Biochemist: The target is an aldehyde dehydrogenase from Actinomycetes, possibly just one domain of it: MLMADHIVETTVPVTGVETEQDVVKCLQSLYDEFARLGLGQATFEITDEHTVLYIKHKDSIEPDLEAVDHALRAAGDYSIANT

The starting antibody Fv, with heavy (HC) and light (LC) chains each numbered sequentially, is: VH: QVQLQESGPGLVAPSQSLSITCTVSGFSLTKHDVNWVRQPPGKGLEWLGMIRKDGSTQYNSALKSRLSISKDNSKSQVFLKMNSLHTDDTARYYCARAKNLALAYWGQGTTVTVSS VL: DIVLTQSPASLSASVGETVTITCRASGNVYGLLAWYQQKQGKSPQLLVYYADNLADGVPSRFSGSGSGTQYSLKINSLQPDDFGSYYCQHARLPSTFGGGTKLEIK

Structural biologist: All the structures and effects on binding here come from computational prediction, and none from laboratory measurement.

Biochemist: What does HC Leu101Gln + LC Tyr50Gly + LC Asp52Phe do?

Structural biologist: Predicted binding is greatly reduced, and the pose shifts. HC Gln101 keeps leucine's contact with target Val23 but loses Glu20. LC Gly50 gives up tyrosine's packing on target Thr43 and its hydrogen bond to the Phe44 backbone. LC Phe52 rests against target Gln41 and Lys56, where aspartate formed a salt bridge to the lysine. Shedding both polar links to the target's strands is probably costly.

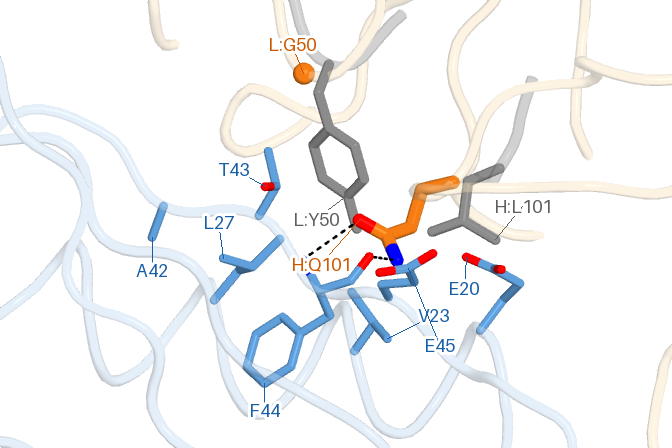
HC Leu101Gln and LC Tyr50Gly near target Glu20, Val23, Thr43 and Phe44, with old side chains gray, new ones orange and target residues blue. In every panel, a dashed line is a polar contact in that particular model; a bond that most other predictions lack is treated as absent in the text.

Biochemist: And HC Arg52Gly + LC Tyr30Trp + LC Arg92Glu?

Structural biologist: This design is expected to be a much weaker binder, with no reliable placement on the target. In the parent, HC Arg52 forms a salt bridge with target Glu20, LC Tyr30 lies against Leu27, Gln28 and Tyr31, and LC Arg92 touches Val24. Disturbing all three along one helix may be too much.

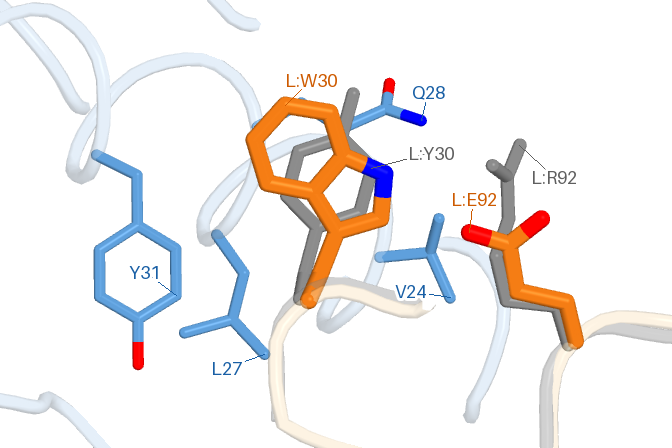
LC Tyr30Trp and Arg92Glu beside target Val24, Leu27, Gln28 and Tyr31.

Biochemist: How about LC Tyr30Lys + LC Asp52Glu + LC Leu93Asp?

Structural biologist: Again predicted binding falls sharply, and the pose is uncertain. Lysine removes the ring that covers the target helix and hydrogen-bonds to its Gln28. Glutamate lengthens the partner of target Lys56, and aspartate puts a negative charge where leucine meets target Glu20. Any of these could contribute.

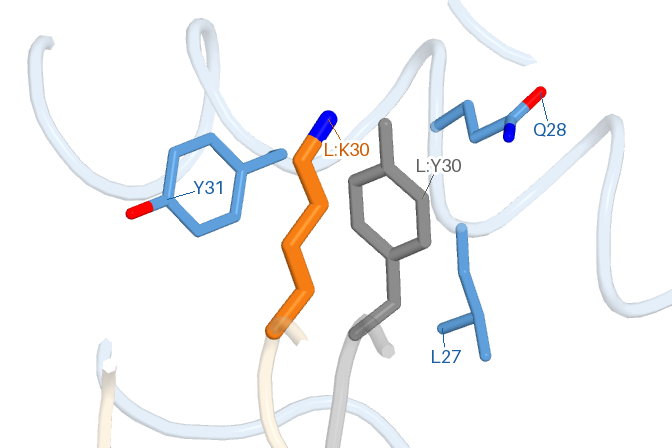
LC Tyr30Lys beside target Leu27, Gln28 and Tyr31.

Biochemist: What happens with HC Lys53Arg + LC Asn53Ile + LC Arg92Trp?

Structural biologist: The prediction is far weaker binding, without a dependable pose. The parent's HC Lys53 only grazes target Glu18 and Ile46, LC Asn53 hydrogen-bonds to Lys56, and LC Arg92 rests on Val24. Tryptophan might crowd the helix, but these contacts don't single out a cause.

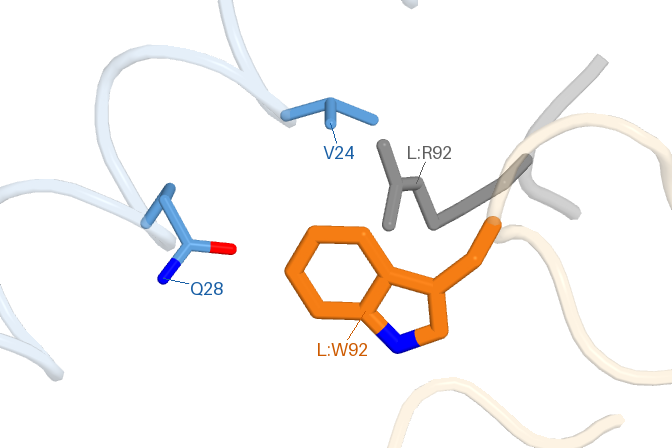
LC Arg92Trp near target Val24 and Gln28.

Biochemist: And HC Ala98Gln + LC Leu32Ile + LC Arg92Asp?

Structural biologist: Predicted binding is improved, so this becomes the parent. HC Gln98, in CDR-H3, hydrogen-bonds to target Glu20, where alanine had no stable contact. LC Ile32 adds target Val24 to leucine's Leu27 contact, while LC Asp92 largely withdraws from Val24. HC Arg52 trades its Glu20 salt bridge for a hydrogen bond to target Gln21, and HC Leu101 gains a backbone bond to Glu20. Some packing by LC Tyr30 and Leu93 is lost, but the new bonds plausibly compensate.

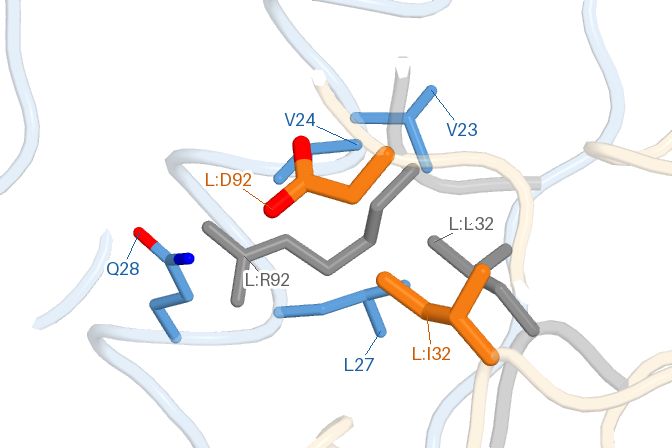
LC Leu32Ile and Arg92Asp beside target Val23, Val24, Leu27 and Gln28.

Biochemist: What about LC Gly31Asp + LC Asn53Ile + LC Leu93Glu?

Structural biologist: This is expected to be a stronger binder and takes over as parent. LC Glu93, in CDR-L3, packs against target Gln21 and hydrogen-bonds to it, where leucine only brushed it. A carboxylate suits that amide, which may outweigh LC Ile53 losing the hydrogen bond to target Lys56. LC Asp31 makes only light contact with target Tyr31 and Gln41.

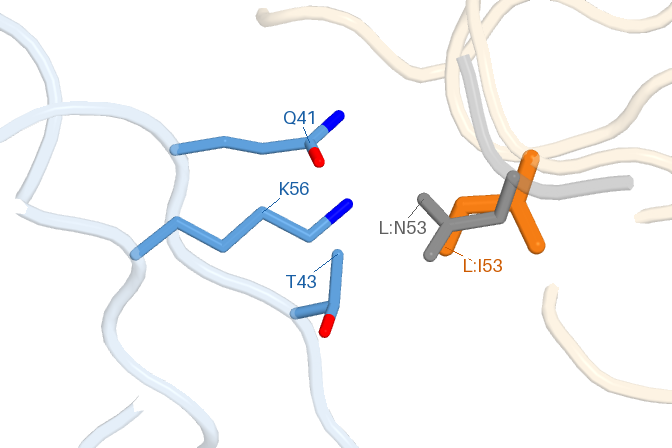
LC Asn53Ile near target Gln41, Thr43 and Lys56.

Biochemist: How does LC Asn28Met + LC Tyr30Val + LC Tyr50Leu fare?

Structural biologist: Predicted binding drops steeply, and no convincing pose emerges. The parent's LC Asn28 and Tyr30 both lean on target Tyr31, while LC Tyr50 spans Leu27 and Thr43 and bonds to the Phe44 backbone. Valine and leucine lack tyrosine's reach and hydroxyl, a likely part of the loss.

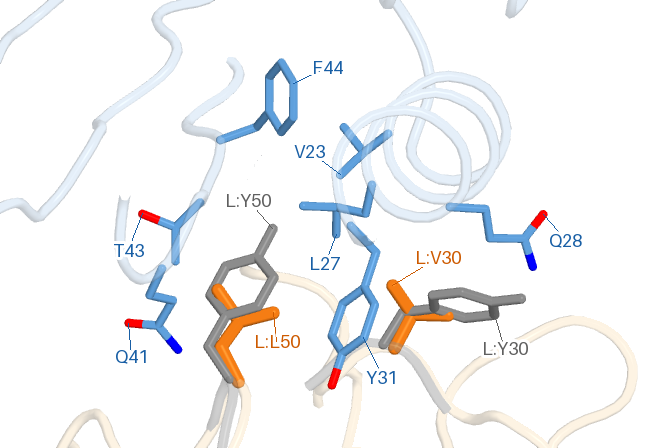
LC Tyr50Leu and Tyr30Val, overlaid on the parent's pose, near target Leu27, Gln28, Tyr31, Thr43 and Phe44.

Biochemist: And HC Lys31Asn + LC Asn28Ile + LC Glu93His?

Structural biologist: A much weaker binder is expected. HC Asn31 loses the salt bridge to target Asp48, and LC His93 loses hold of Gln21, although LC Ile28 still meets Tyr31. HC Asp33 also ends up near target Glu20, a like charge. Lost polar pairings and added repulsion could explain it.

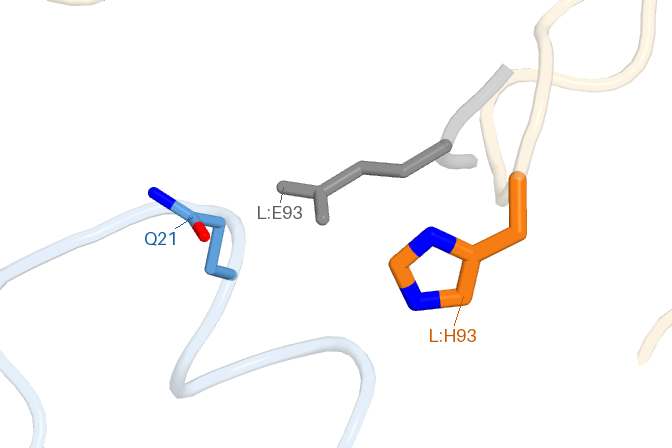
LC Glu93His beside target Gln21.

Biochemist: What comes of HC Lys53Leu + LC Asp31Asn + LC Asp52Ala?

Structural biologist: Predicted binding is reduced. HC Leu53 still touches target Thr19 but cannot make lysine's hydrogen bond to the Glu18 backbone. LC Ala52 loses aspartate's links to target Gln41 and Lys56, while LC Asn31 stays peripheral. The missing polar contacts seem the likeliest reason.

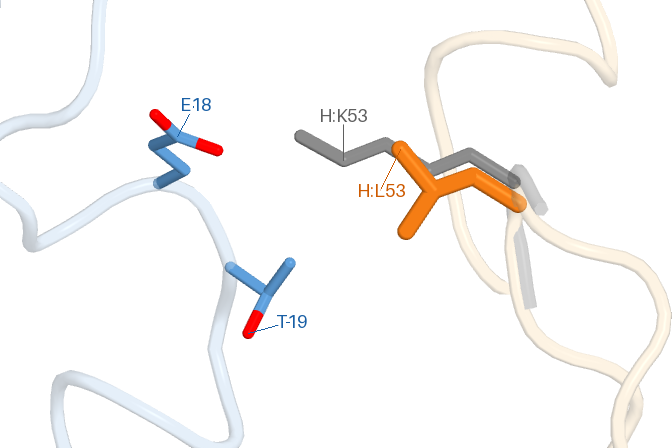
HC Lys53Leu beside target Glu18 and Thr19.

Biochemist: And HC Arg52Lys + HC Asn100Val + LC Asp31Arg?

Structural biologist: Binding is predicted to be far weaker, with the pose unresolved. In the parent, HC Arg52 lies against target Gln21, HC Asn100 skims Glu20 and Phe44, and LC Asp31 skims Tyr31 and Gln41. Such modest contacts don't explain so large a drop.

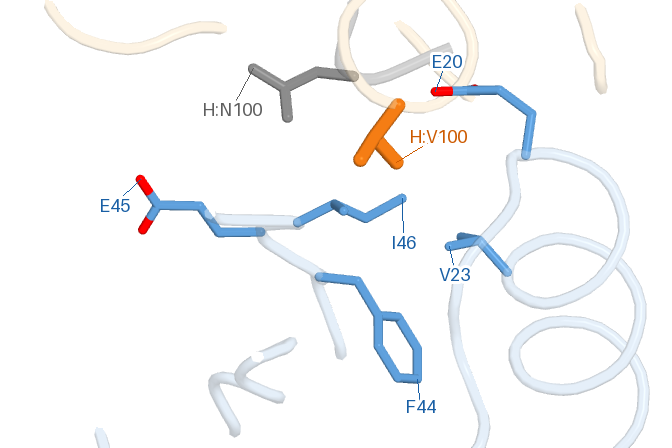
HC Asn100Val near target Glu20, Phe44 and Glu45.

Biochemist: What about HC Gln98Ala + LC Ile32Leu + LC Glu93Phe?

Structural biologist: It is expected to bind much more weakly. HC Ala98 gives up the hydrogen bond to target Glu20, and HC Leu101's backbone bond goes too. LC Leu32 keeps isoleucine's contacts. LC Phe93 covers target Glu20, Gln21 and Val24 but cannot bond to Gln21, suggesting that extra packing is a poor substitute for hydrogen bonds here.

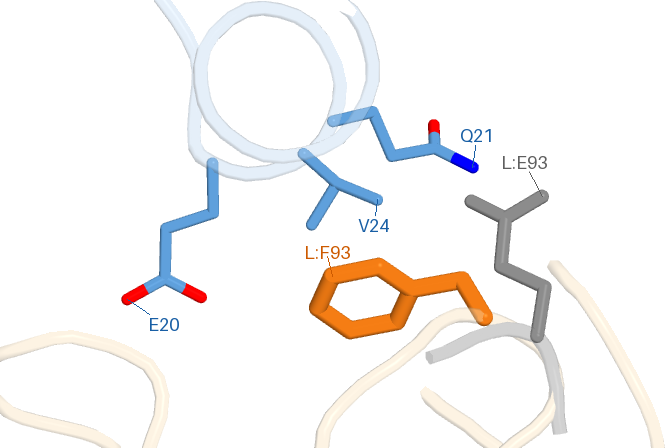
LC Glu93Phe beside target Glu20, Gln21 and Val24.

Biochemist: And HC Asn100Ser + LC Tyr30Gly + LC Ile53Leu?

Structural biologist: Predicted binding is heavily reduced, and the placement is unreliable. The parent's HC Asn100 and LC Ile53 make only glancing contacts, so suspicion falls on glycine, which removes the ring lying against target Gln28 and Tyr31.

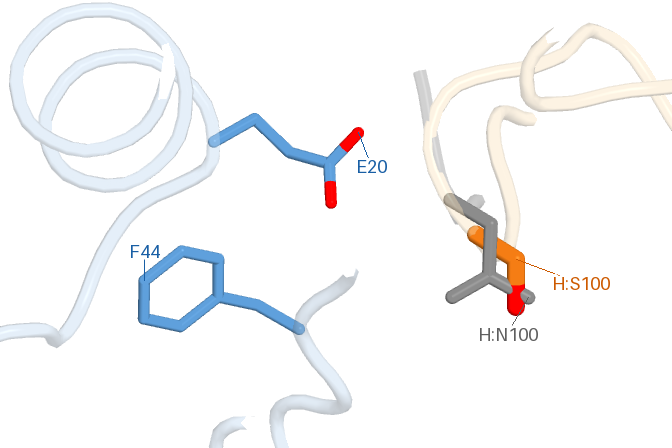
HC Asn100Ser, overlaid on the parent's pose, near target Glu20 and Phe44.

Biochemist: What does HC Lys53Tyr + HC Asn100Asp + LC Ile32Leu give?

Structural biologist: A far weaker predicted binder, in a different pose. HC Asp100 gains hydrogen bonds to target Glu20, Thr43 and Phe44. However, HC Tyr53 loses the bond to the target Glu18 backbone, and LC Leu32 leaves Val24 and Leu27 for Gln28. Local gains apparently cannot make up for the displaced interface.

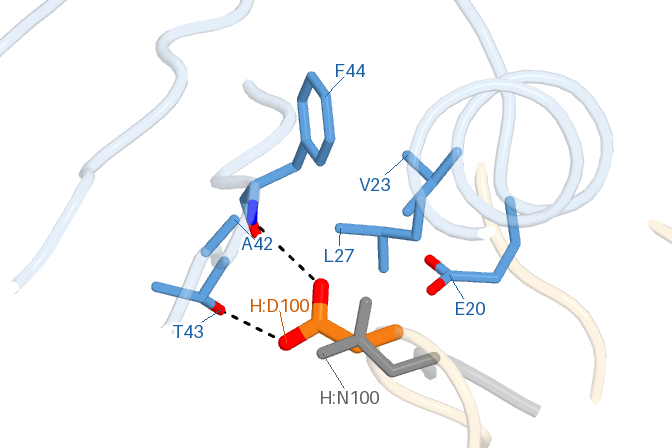
HC Asn100Asp near target Glu20, Leu27, Thr43 and Phe44, with the parent overlaid on the new pose.

Biochemist: How about HC Lys53Gln + HC Leu101Tyr + LC Ile53Thr?

Structural biologist: Predicted binding is much reduced, with no trustworthy pose. The parent's HC Leu101 nestles against target Glu20, Val23 and Val24, where tyrosine may be too bulky. Glutamine also removes the positive charge beside the target Glu18 backbone, while threonine replaces a residue that hardly engages the target.

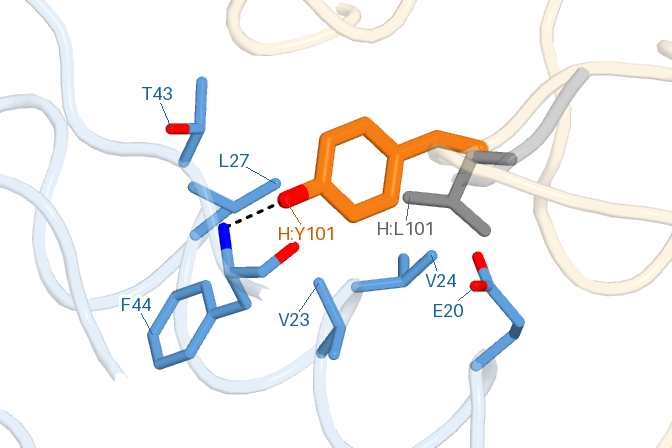
HC Leu101Tyr near target Glu20, Val23 and Val24.

Biochemist: And HC Asp33Ser + LC Asp92Arg + LC Glu93Leu?

Structural biologist: Expect a much weaker binder, again of uncertain pose. Both aspartates make only slight contact in the parent, but leucine cannot keep LC Glu93's hydrogen bond to target Gln21. The large shift in charge may matter too.

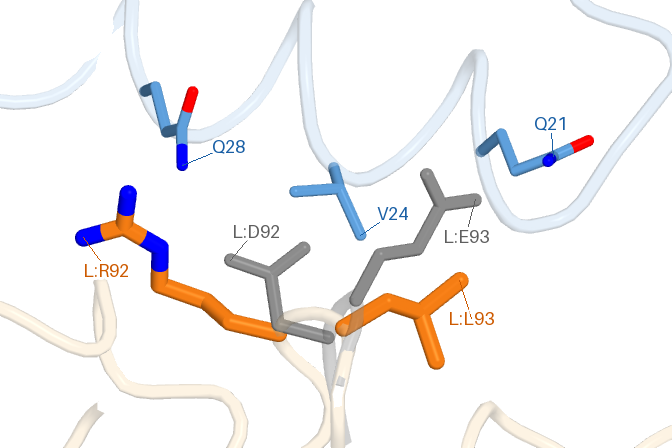
LC Glu93Leu and Asp92Arg, overlaid on the parent's pose, near target Gln21, Val24 and Gln28.

Biochemist: What happens with LC Tyr30Trp + LC Asp52Leu + LC Ile53Leu?

Structural biologist: The design is expected to be a weaker binder. LC Trp30 preserves the packing on target Gln28 and Tyr31, and LC Leu53 remains marginal. LC Leu52 touches target Gln41 but bonds to neither it nor Lys56, the most evident loss. HC Leu101 also slips off target Val23.

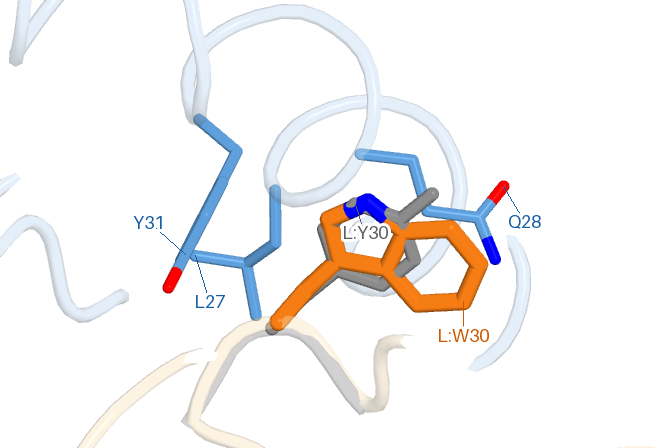
LC Tyr30Trp beside target Leu27, Gln28 and Tyr31.

Biochemist: And HC Asn100Arg + HC Leu101Asn + LC Asn28Ser?

Structural biologist: Predicted binding falls a long way. HC Arg100 reaches target Glu45 and bonds to Glu20 and Phe44. But HC Asn101, despite bonding to Glu20, abandons target Val23 and Val24, and LC Ser28 scarcely reaches Tyr31. Lost packing probably outweighs the added hydrogen bonds.

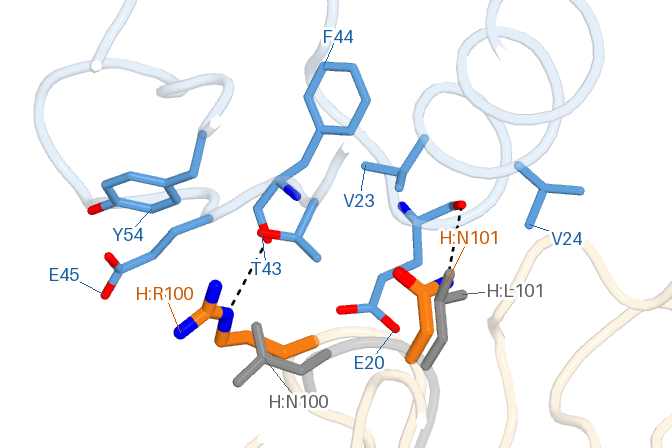
HC Leu101Asn and Asn100Arg near target Glu20, Val23, Val24, Phe44 and Glu45.

Biochemist: What about HC Ser56Gly + HC Asn100Arg + LC Asp52Asn?

Structural biologist: Predicted binding is improved, making this the new parent. HC Arg100 turns a glancing contact into a salt bridge with target Glu45 and a backbone bond to Glu20, this time with HC Leu101 still on Val24, though off Val23. LC Asn52 loses the salt bridge to target Lys56 but keeps the Gln41 hydrogen bond, suggesting that the bridge is dispensable. HC Asp33 and LC Asp31 gain bonds to target Gln21 and Gln41, respectively. HC position 56 has no stable contact either way.

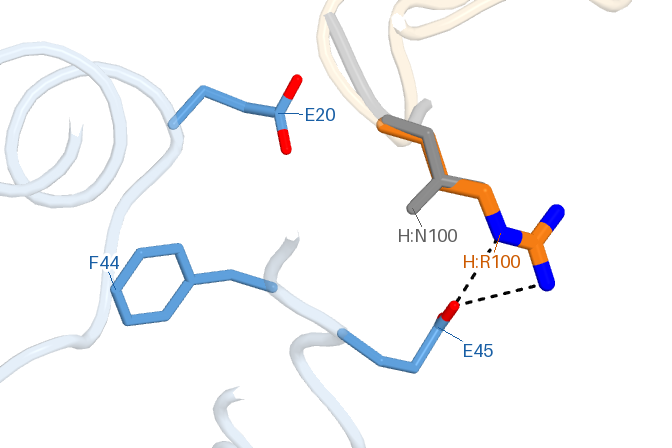
HC Asn100Arg near target Glu20, Phe44 and Glu45.

Biochemist: Which design is best overall?

Structural biologist: That one, with a confident modelled interface and far stronger predicted binding than the start. It carries HC Ser56Gly + Ala98Gln + Asn100Arg and LC Gly31Asp + Leu32Ile + Asp52Asn + Asn53Ile + Arg92Asp + Leu93Glu: VH: QVQLQESGPGLVAPSQSLSITCTVSGFSLTKHDVNWVRQPPGKGLEWLGMIRKDGGTQYNSALKSRLSISKDNSKSQVFLKMNSLHTDDTARYYCARQKRLALAYWGQGTTVTVSS VL: DIVLTQSPASLSASVGETVTITCRASGNVYDILAWYQQKQGKSPQLLVYYANILADGVPSRFSGSGSGTQYSLKINSLQPDDFGSYYCQHADEPSTFGGGTKLEIK

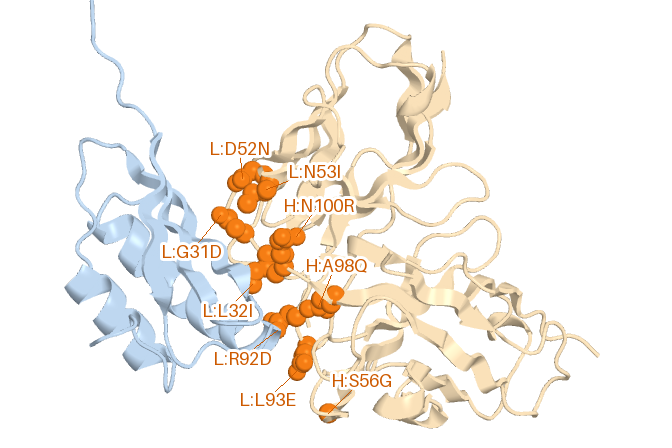
The final complex, with the target pale blue, the binder pale orange and side chains that differ from the start as orange spheres.

Biochemist: So what does this target want from a binder?

Structural biologist: The mutations come in groups, so individual roles are inferred. On the target helix, the predictions favor polar partners for Glu20 and Gln21, from HC Gln98, HC Asp33 and LC Glu93. They favor aliphatic side chains against Val24 and Leu27, from HC Leu101 and LC Ile32, and an aromatic at LC 30 against Gln28 and Tyr31.

Along the target's strands, they favor LC Tyr50 at Thr43 and Phe44, and hydrogen bonding from LC Asp31 and Asn52 to Gln41. Positive side chains suit the acidic edge: HC Lys99 and Arg100 at target Glu45, HC Lys31 at Asp48, and HC Lys53 by the Glu18 backbone.

They disfavor shrinking LC Tyr30 or Tyr50, putting polar or bulky residues at HC 101, and trading the hydrogen bonds at LC 52 or 93 for hydrophobic contact.